The binder covers a mostly helical surface of an Armadillo protein from flowering plants (Mesangiospermae). Leucine, alanine, cysteine and threonine side chains make up much of this patch, alongside histidines and several charged residues.

Target sequence: MAIVQNVATQHSQKCCETLVAAGAIKTLLKLIRSVSRSIPDQEVLKHALSTLRNLARYPDLAQVLIDADGSLELIVSEFLRNKEEGYYIASQLLKKLFLTPKGIQTIRSLPALLKRLHNLVDDLKRRVIMEKRNPRSLPGKDHNERRLKEASELLKLITNS

The starting design is a 67-residue minibinder that meets this surface with its first and third helices: DLELQFPFADDFIYILFYLTKSNKKFRKKFKKMLKKFNKKENPDPDDIMEFLKKLLKLIQEIAEESD

This is the structural model for those sequences.
């Protein structure tokens, strides 16, 4: 058991590299695109995004993801519209991608997408203010604040590099 | 415990679970693939990797049909 665990840990990155060379990133992006219109396999979407997030731990694989056609547009679009767990997973993935110069350059070349992100931040700010006008402890209040925090952090990464 | 050290094993299992429940073609083909793989009594890491590569191709096929 312990010996098998040590070997698996040492080869974890090579397993990821092998699967990406076999097309894992392209397949996951295609899967995310295909889920979007029907009654949701939100679980499939969530786990596909989480898989991409784990692959992005490795800088070379994060670069493969950034270079994949339309990948940042897709991931940002999912962050913008997914109000459940998916927005948080997409945010974590985007933070990893925006640590790279290519990721920053790519999002800066997409002004319509940047405008949508700014609009989301403005909308969330207004919603949080409205919720605070009658401040009793409401169970849903923290969701908009958490979403605003994630969106603001992403904009800060994009603008401060 | 091997699954804990494969960085996206849990996510992959959940993707397989939902595709098996939601897509009849995926379910039929995946069951055949699994039956063939289970005939191997002692699969080594290369056998596991080849199974995963075939599985990625199946997922891509199903995703392309949804276009």
């Amino acid at each position: 058991m312990a010996i098998v665990q040590n070997v698996a840990t040492q080869h974890s990155q090579k397993c990821c590299e092998t699967l990406v060379a076999a097309g894992a990133i392209k397949t996951l992006l295609k899967l995310i695109r295909s889920v979007s219109r029907s009654i949701p396999d939100q679980e499939v979407l969530k786990h596909a995004l989480s898989t991409l997030r784990n692959l992005a731990r490795y800088p070379d694989l994060a670069q493969v993801l950034i270079d994949a056609d339309g990948s940042l547009e897709l991931i940002v679009s999912e962050f913008l519209r997914n109000k459940e767990e998916g927005y948080y997973i997409a945010s974590q993935l985007l933070k990893k991608l925006f640590l790279t110069p290519k990721g920053i350059q790519t999002i800066r070349s997409l002004p319509a997408l940047l405008k949508r992100l700014h609009n989301l931040v403005d909308d969330l700010k207004r919603r949080v203010i409205m919720e605070k006008r009658n401040p009793r402890s409401l169970p849903g209040k923290d969701h908009n604040e958490r979403r605003l925090k994630e969106a603001s952090e992403l904009l800060k990464l994009i603008t401060n590099s | 415990d091997l699954e804990l050290q494969f960085p996206f094993a849990d996510d992959f299992i959940y993707i397989l679970f939902y595709l098996t429940k939601s897509n009849k073609k995926f379910r039929k083909k995946f069951k055949k693939m699994l039956k063939k793989f289970n005939k191997k009594e002692n699969p080594d890491p290369d056998d596991i990797m080849e199974f995963l590569k075939k599985l990625l191709k199946l997922i891509q096929e199903i995703a392309e049909e949804s276009d």

All structures and binding effects described here come from computation, not from experiment. Each candidate is made by mutating the incumbent, the best design so far, and is then compared with it.

What happens when the binder has alanine in place of Tyr14 and serine in place of Pro45?

Prediction: The modelled interaction gets stronger, and this candidate becomes the incumbent. In helix 1, Ala14 touches the target's His47 as the tyrosine did, while contact with target Val44 passes from binder Tyr18 to binder Leu19. Position 45, in helix 3, makes no lasting target contact before or after. Less bulk beside His47 or a less constrained backbone in helix 3 could help, but neither mutation can be credited alone.

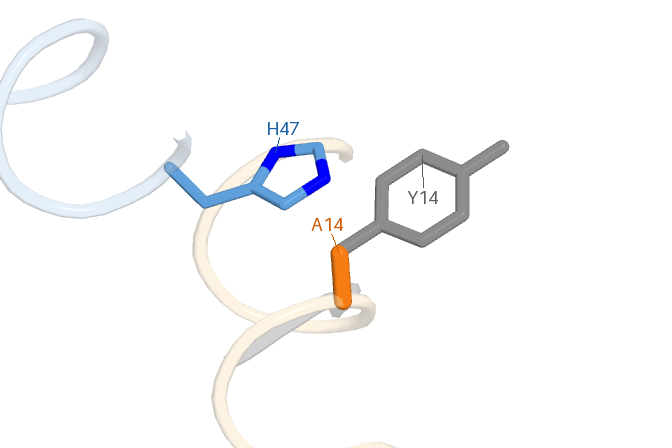
Alanine in place of Tyr14 beside target His47, with the old side chain gray, the new one orange and the target's residues blue. Each close-up shows one of several predicted models, with close polar atoms joined by dashes; the discussion ignores those that don't recur across predictions.

How does threonine in place of Met49, in helix 3, affect the interaction?

Prediction: Predicted binding is greatly improved, and the mutation is carried forward. Methionine lay against target Cys15, Thr18 and Leu19, whereas threonine reaches only Cys15 and Thr18. Binder Phe12 now meets target Leu19 and Thr51, and binder Ser45 meets target His11, although contacts with target Ala22 and Thr27 and a hydrogen bond to Asn54 are lost. The shorter, branched side chain may leave room for Phe12 to settle onto the target.

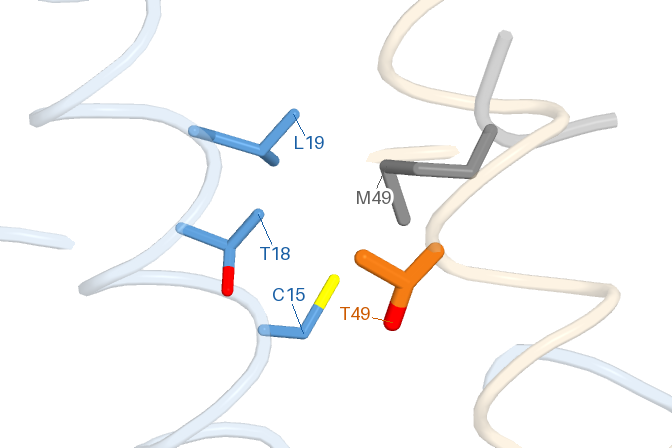
Threonine in place of Met49, with target Cys15, Thr18 and Leu19.

What follows from tyrosine in place of Phe6 together with alanine in place of Ser45?

Prediction: The pair is predicted to be tolerated without benefit, so the incumbent stays. The helix 1 ring at position 6 leaves target Ala8 and Cys15 for Val4. Ala45 touches target His11 just as serine did, which suggests that this contact needs no hydroxyl.

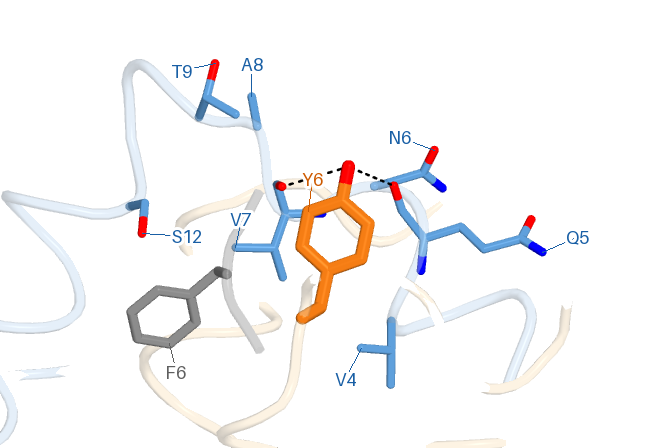
Tyrosine in place of Phe6, near target residues including Val4, Ala8 and Ser12.

Does aspartate in place of Glu41 alter binding?

Prediction: Predicted binding is essentially unchanged, and Glu41 is kept. The mutation shortens a loop side chain while preserving its charge, and neither version has a steady partner on the target.

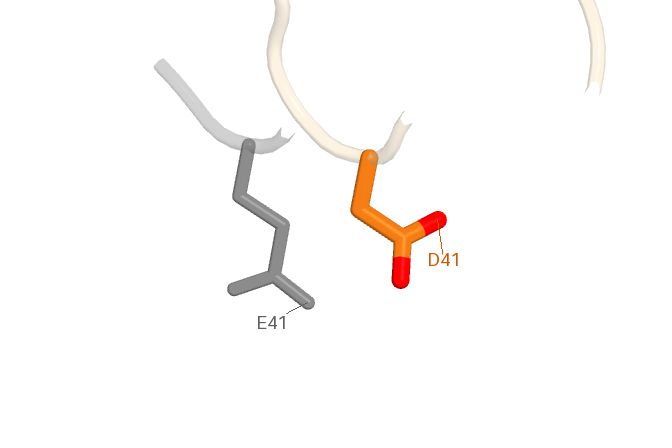
Aspartate in place of Glu41, with no target residue near enough to draw.

What is the effect of leucine in place of Phe8, in helix 1?

Prediction: This mutation is predicted to boost binding and joins the incumbent. Phenylalanine rested on target Cys16, Leu19, Thr51 and Leu55, while leucine only grazes these residues, Cys15 and Asn54. The binder shifts, bringing its Leu4 against target Asn54 and Tyr58 and its Gln5 against target Cys15. The benefit plausibly comes from this reseating once the large ring is gone, since the leucine itself makes so little contact.

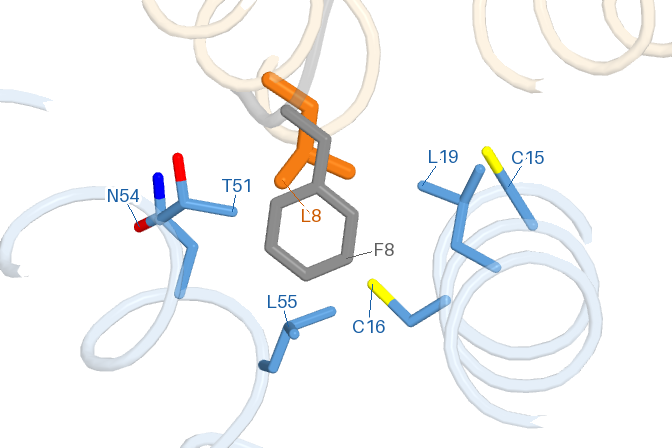
Leucine in place of Phe8, with target Cys15, Cys16, Leu19, Thr51, Asn54 and Leu55.

How does the binder fare with glutamine in place of Ala63, late in helix 3?

Prediction: The modelled interaction is about as strong as before, and the candidate is set aside. Glutamine retains alanine's contact with target Lys30, reaches Leu31 and hydrogen-bonds to the backbone of Thr27. Helix 1 contacts also rearrange around target Leu31 and Val44. The cost of immobilizing a flexible polar side chain and stripping away its water may offset the additions.

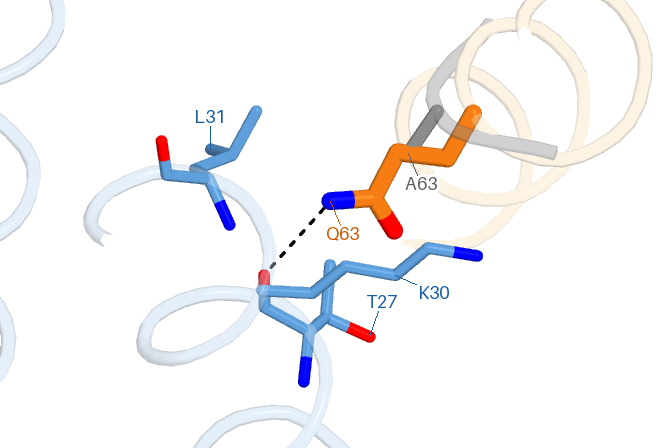
Glutamine in place of Ala63, with target Thr27, Lys30 and Leu31.

What does leucine in place of Lys53 do in the middle of helix 3?

Prediction: Predicted binding holds level, so Lys53 remains. Lysine leans on target Thr18, and leucine touches both Thr18 and Leu19. The hydrocarbon stem of lysine may already supply most of the useful contact here.

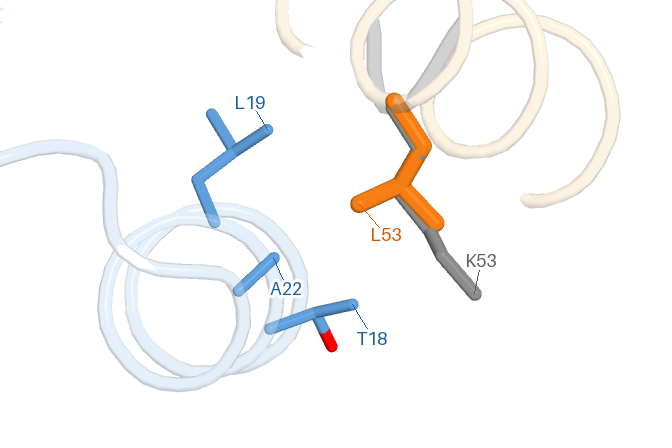
Leucine in place of Lys53, with target Thr18, Leu19 and Ala22.

What comes of isoleucine in place of Met33, in helix 2?

Prediction: The mutation is predicted to be neutral and is not retained. Neither side chain consistently touches the target. Elsewhere, binder Leu19 gains contact with target Leu31 and binder Ala63 loses target Lys30, with no evident net effect.

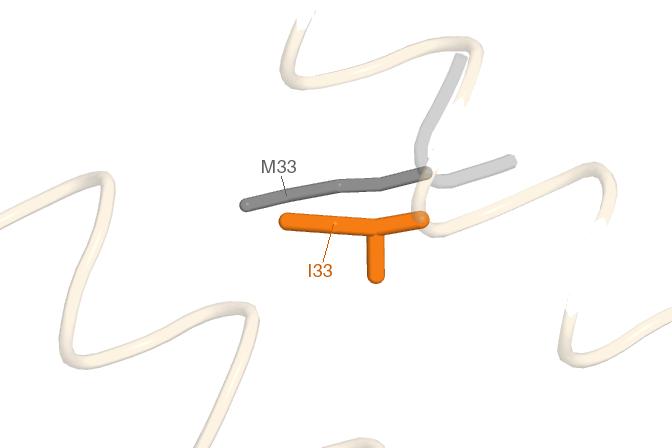
Isoleucine in place of Met33, with no target residue within drawing range.

How does valine in place of Tyr18, in helix 1, compare?

Prediction: Computed binding stays about the same, and the incumbent stands. Tyrosine lies against target Glu43. Valine instead meets target Val44, which binder Leu19 no longer touches, so the new nonpolar contact looks like an exchange rather than an addition.

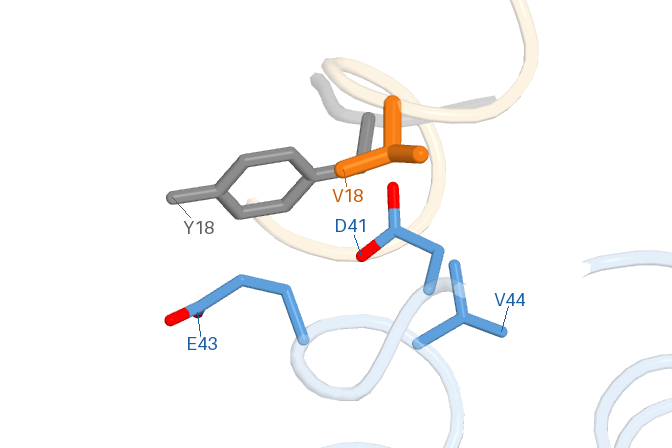
Valine in place of Tyr18, with target Asp41, Glu43 and Val44.

Does isoleucine in place of Leu34 affect the interaction?

Prediction: The modelled interaction is effectively unaltered, and Leu34 stays. These similarly sized hydrophobic residues branch differently, but neither engages the target steadily from this helix 2 position.

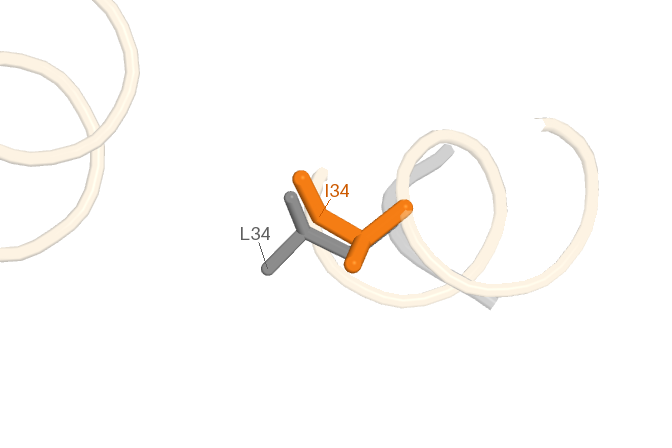
Isoleucine in place of Leu34, with no target residue close enough to show.

What happens with lysine in place of Glu61, a charge reversal in helix 3?

Prediction: The reversal is predicted to be tolerated, but brings no gain and is dropped. Neither residue has a persistent target contact, which probably explains why the sign of the charge matters little.

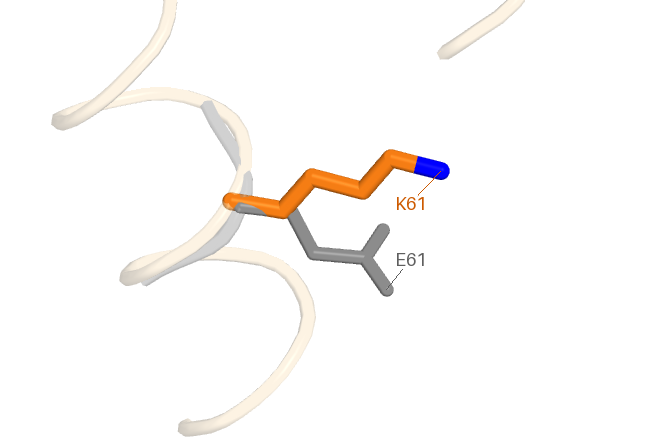
Lysine in place of Glu61, with no target residue near enough to appear.

What is the result of tyrosine in place of Phe12, in helix 1?

Prediction: The mutation is predicted to diminish binding, so Phe12 is retained. Both rings sit against target Leu19 and Thr51, so the contacts alone do not explain the loss. One possibility is that the added hydroxyl gives up water in a largely nonpolar spot without finding a good hydrogen bond in return.

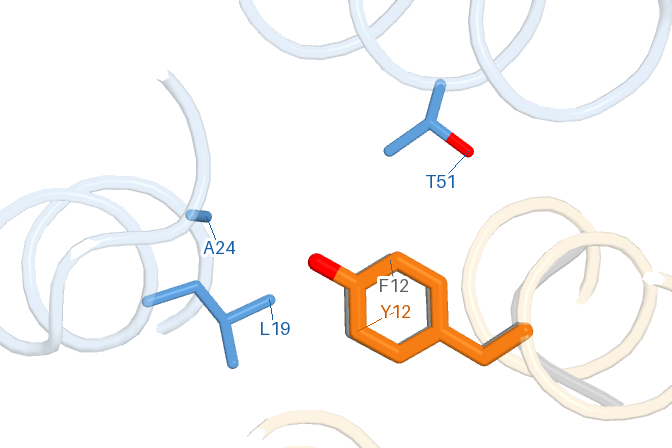
Tyrosine in place of Phe12, with target Leu19, Ala24 and Thr51.

How does the interface respond to isoleucine in place of Thr49?

Prediction: Predicted binding is about unchanged, and threonine stays. Isoleucine keeps the contacts with target Cys15 and Thr18 and adds Lys14, which also forms a salt bridge with binder Asp46. Threonine and isoleucine both branch next to the backbone and reach less far than methionine. That shared shape may matter more here than threonine's hydroxyl.

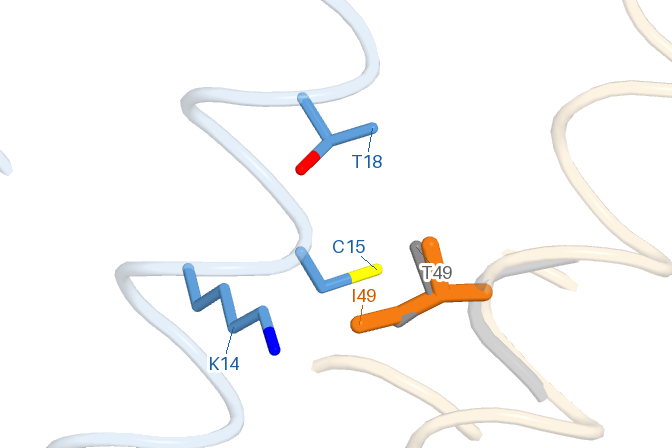
Isoleucine in place of Thr49, with target Lys14, Cys15 and Thr18.

What do glutamine in place of Lys53 and phenylalanine in place of Leu56 do together in helix 3?

Prediction: The modelled interaction gets much weaker, and neither mutation is kept. Position 53 moves from target Thr18 to Ala22. Leu56 lay on target Ala22, Ala24 and Thr27, and phenylalanine extends this footprint to Leu19 and Gly23. Binder Phe12 loses target Leu19 and Thr51, while binder Gln5 trades target Cys15 for Ser12. New contacts from binder Leu8 and Ile59 do not compensate. The larger ring may crowd Phe12 off its site, although the effects of the two mutations cannot be separated.

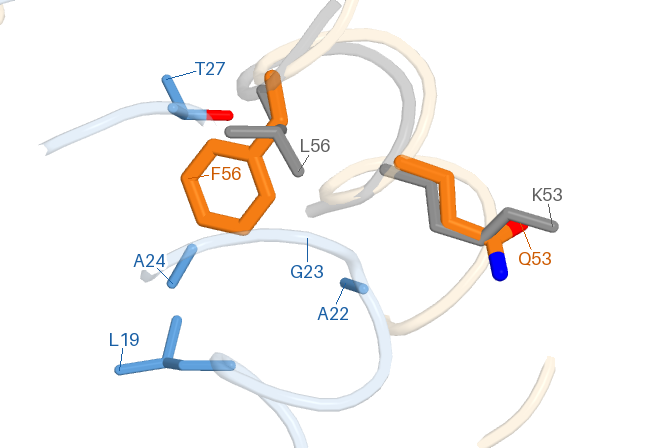
Phenylalanine in place of Leu56 and glutamine in place of Lys53, with the old binder overlaid on the new pose beside target Leu19, Ala22, Gly23, Ala24 and Thr27.

What if valine in place of Tyr18 is combined with leucine in place of Lys53?

Prediction: Together they leave predicted binding much as it was, and the incumbent remains. As in the separate candidates, position 18 switches from target Glu43 to Val44, binder Leu19 loses Val44, and position 53 touches target Leu19 as well as Thr18. Binder Glu3 also gains a hydrogen bond to target Thr9, but there is no sign that the mutations reinforce each other.

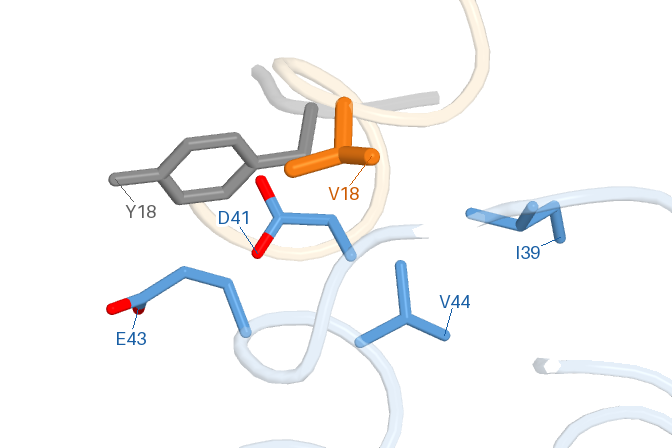
Valine in place of Tyr18, with target Ile39, Asp41, Glu43 and Val44.

What does tryptophan in place of Leu2 do at the start of helix 1?

Prediction: It is predicted to make little difference to binding and is not adopted. Leucine touches target Ala8, whereas tryptophan finds no stable resting place on the target. The Ala8 contact therefore seems to contribute little.

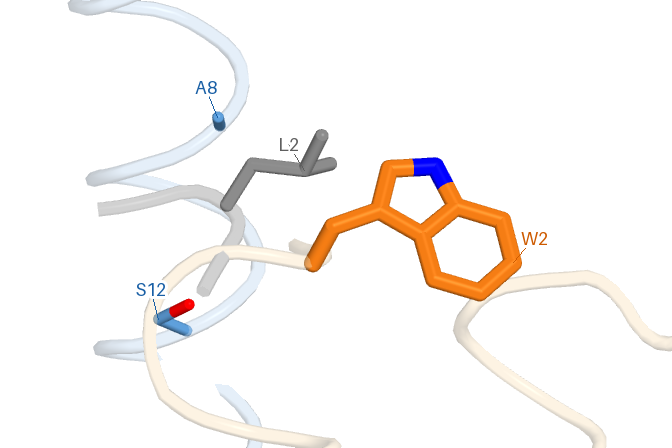
Tryptophan in place of Leu2, with target Ala8 and Ser12.

The best design overall has leucine in place of Phe8, alanine in place of Tyr14, serine in place of Pro45 and threonine in place of Met49. Its predicted binding is greatly improved over the start, and its interface is modelled with confidence.

Final sequence: DLELQFPLADDFIAILFYLTKSNKKFRKKFKKMLKKFNKKENPDSDDITEFLKKLLKLIQEIAEESD

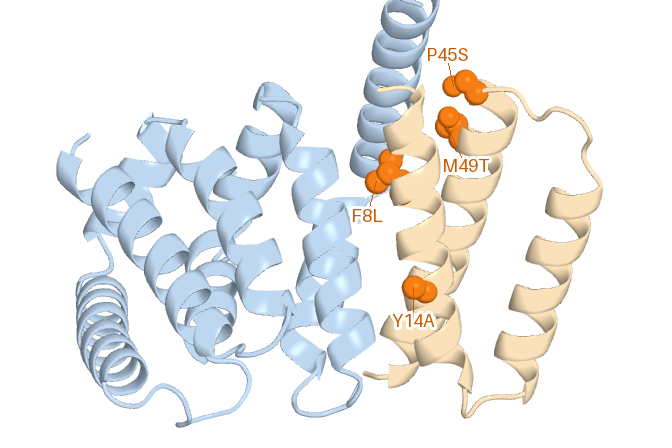
The whole final complex, with the target pale blue, the binder pale orange and the side chains that differ from the start as orange spheres.

Against this target, the predictions favor a closely fitted, largely nonpolar center around target Leu19. Binder Phe12 and Leu52 cover that residue, while binder Leu56 lies over target Ala22, Ala24 and Thr27. Nearby, leucine is favored over phenylalanine at binder position 8, and position 49 suits a compact branched residue, either threonine or isoleucine. Alanine at 14 and serine at 45 are favored as a pair, with alanine also appearing acceptable at 45.

Polar side chains surround this center in the model. Binder Asp11 hydrogen-bonds to target His47 and Ser50, and binder Gln60 to target Thr27 and the backbone of Ala22. The binder's terminal Asp1 and Asp67 form salt bridges with target Arg57 and Lys30, respectively. Binder Leu4, Ile15, Leu19 and Ile59 extend the nonpolar contact. None of these positions was varied, so their importance is inferred from the structure alone.

The predictions offer little reward for extra contacts at the rim or for the mutations tried alone in helix 2 and the following loop. They favor keeping Phe12 seated on target Leu19 and Thr51, and avoiding tyrosine at 12, the long methionine at 49, and the combination of phenylalanine at 56 with glutamine at 53.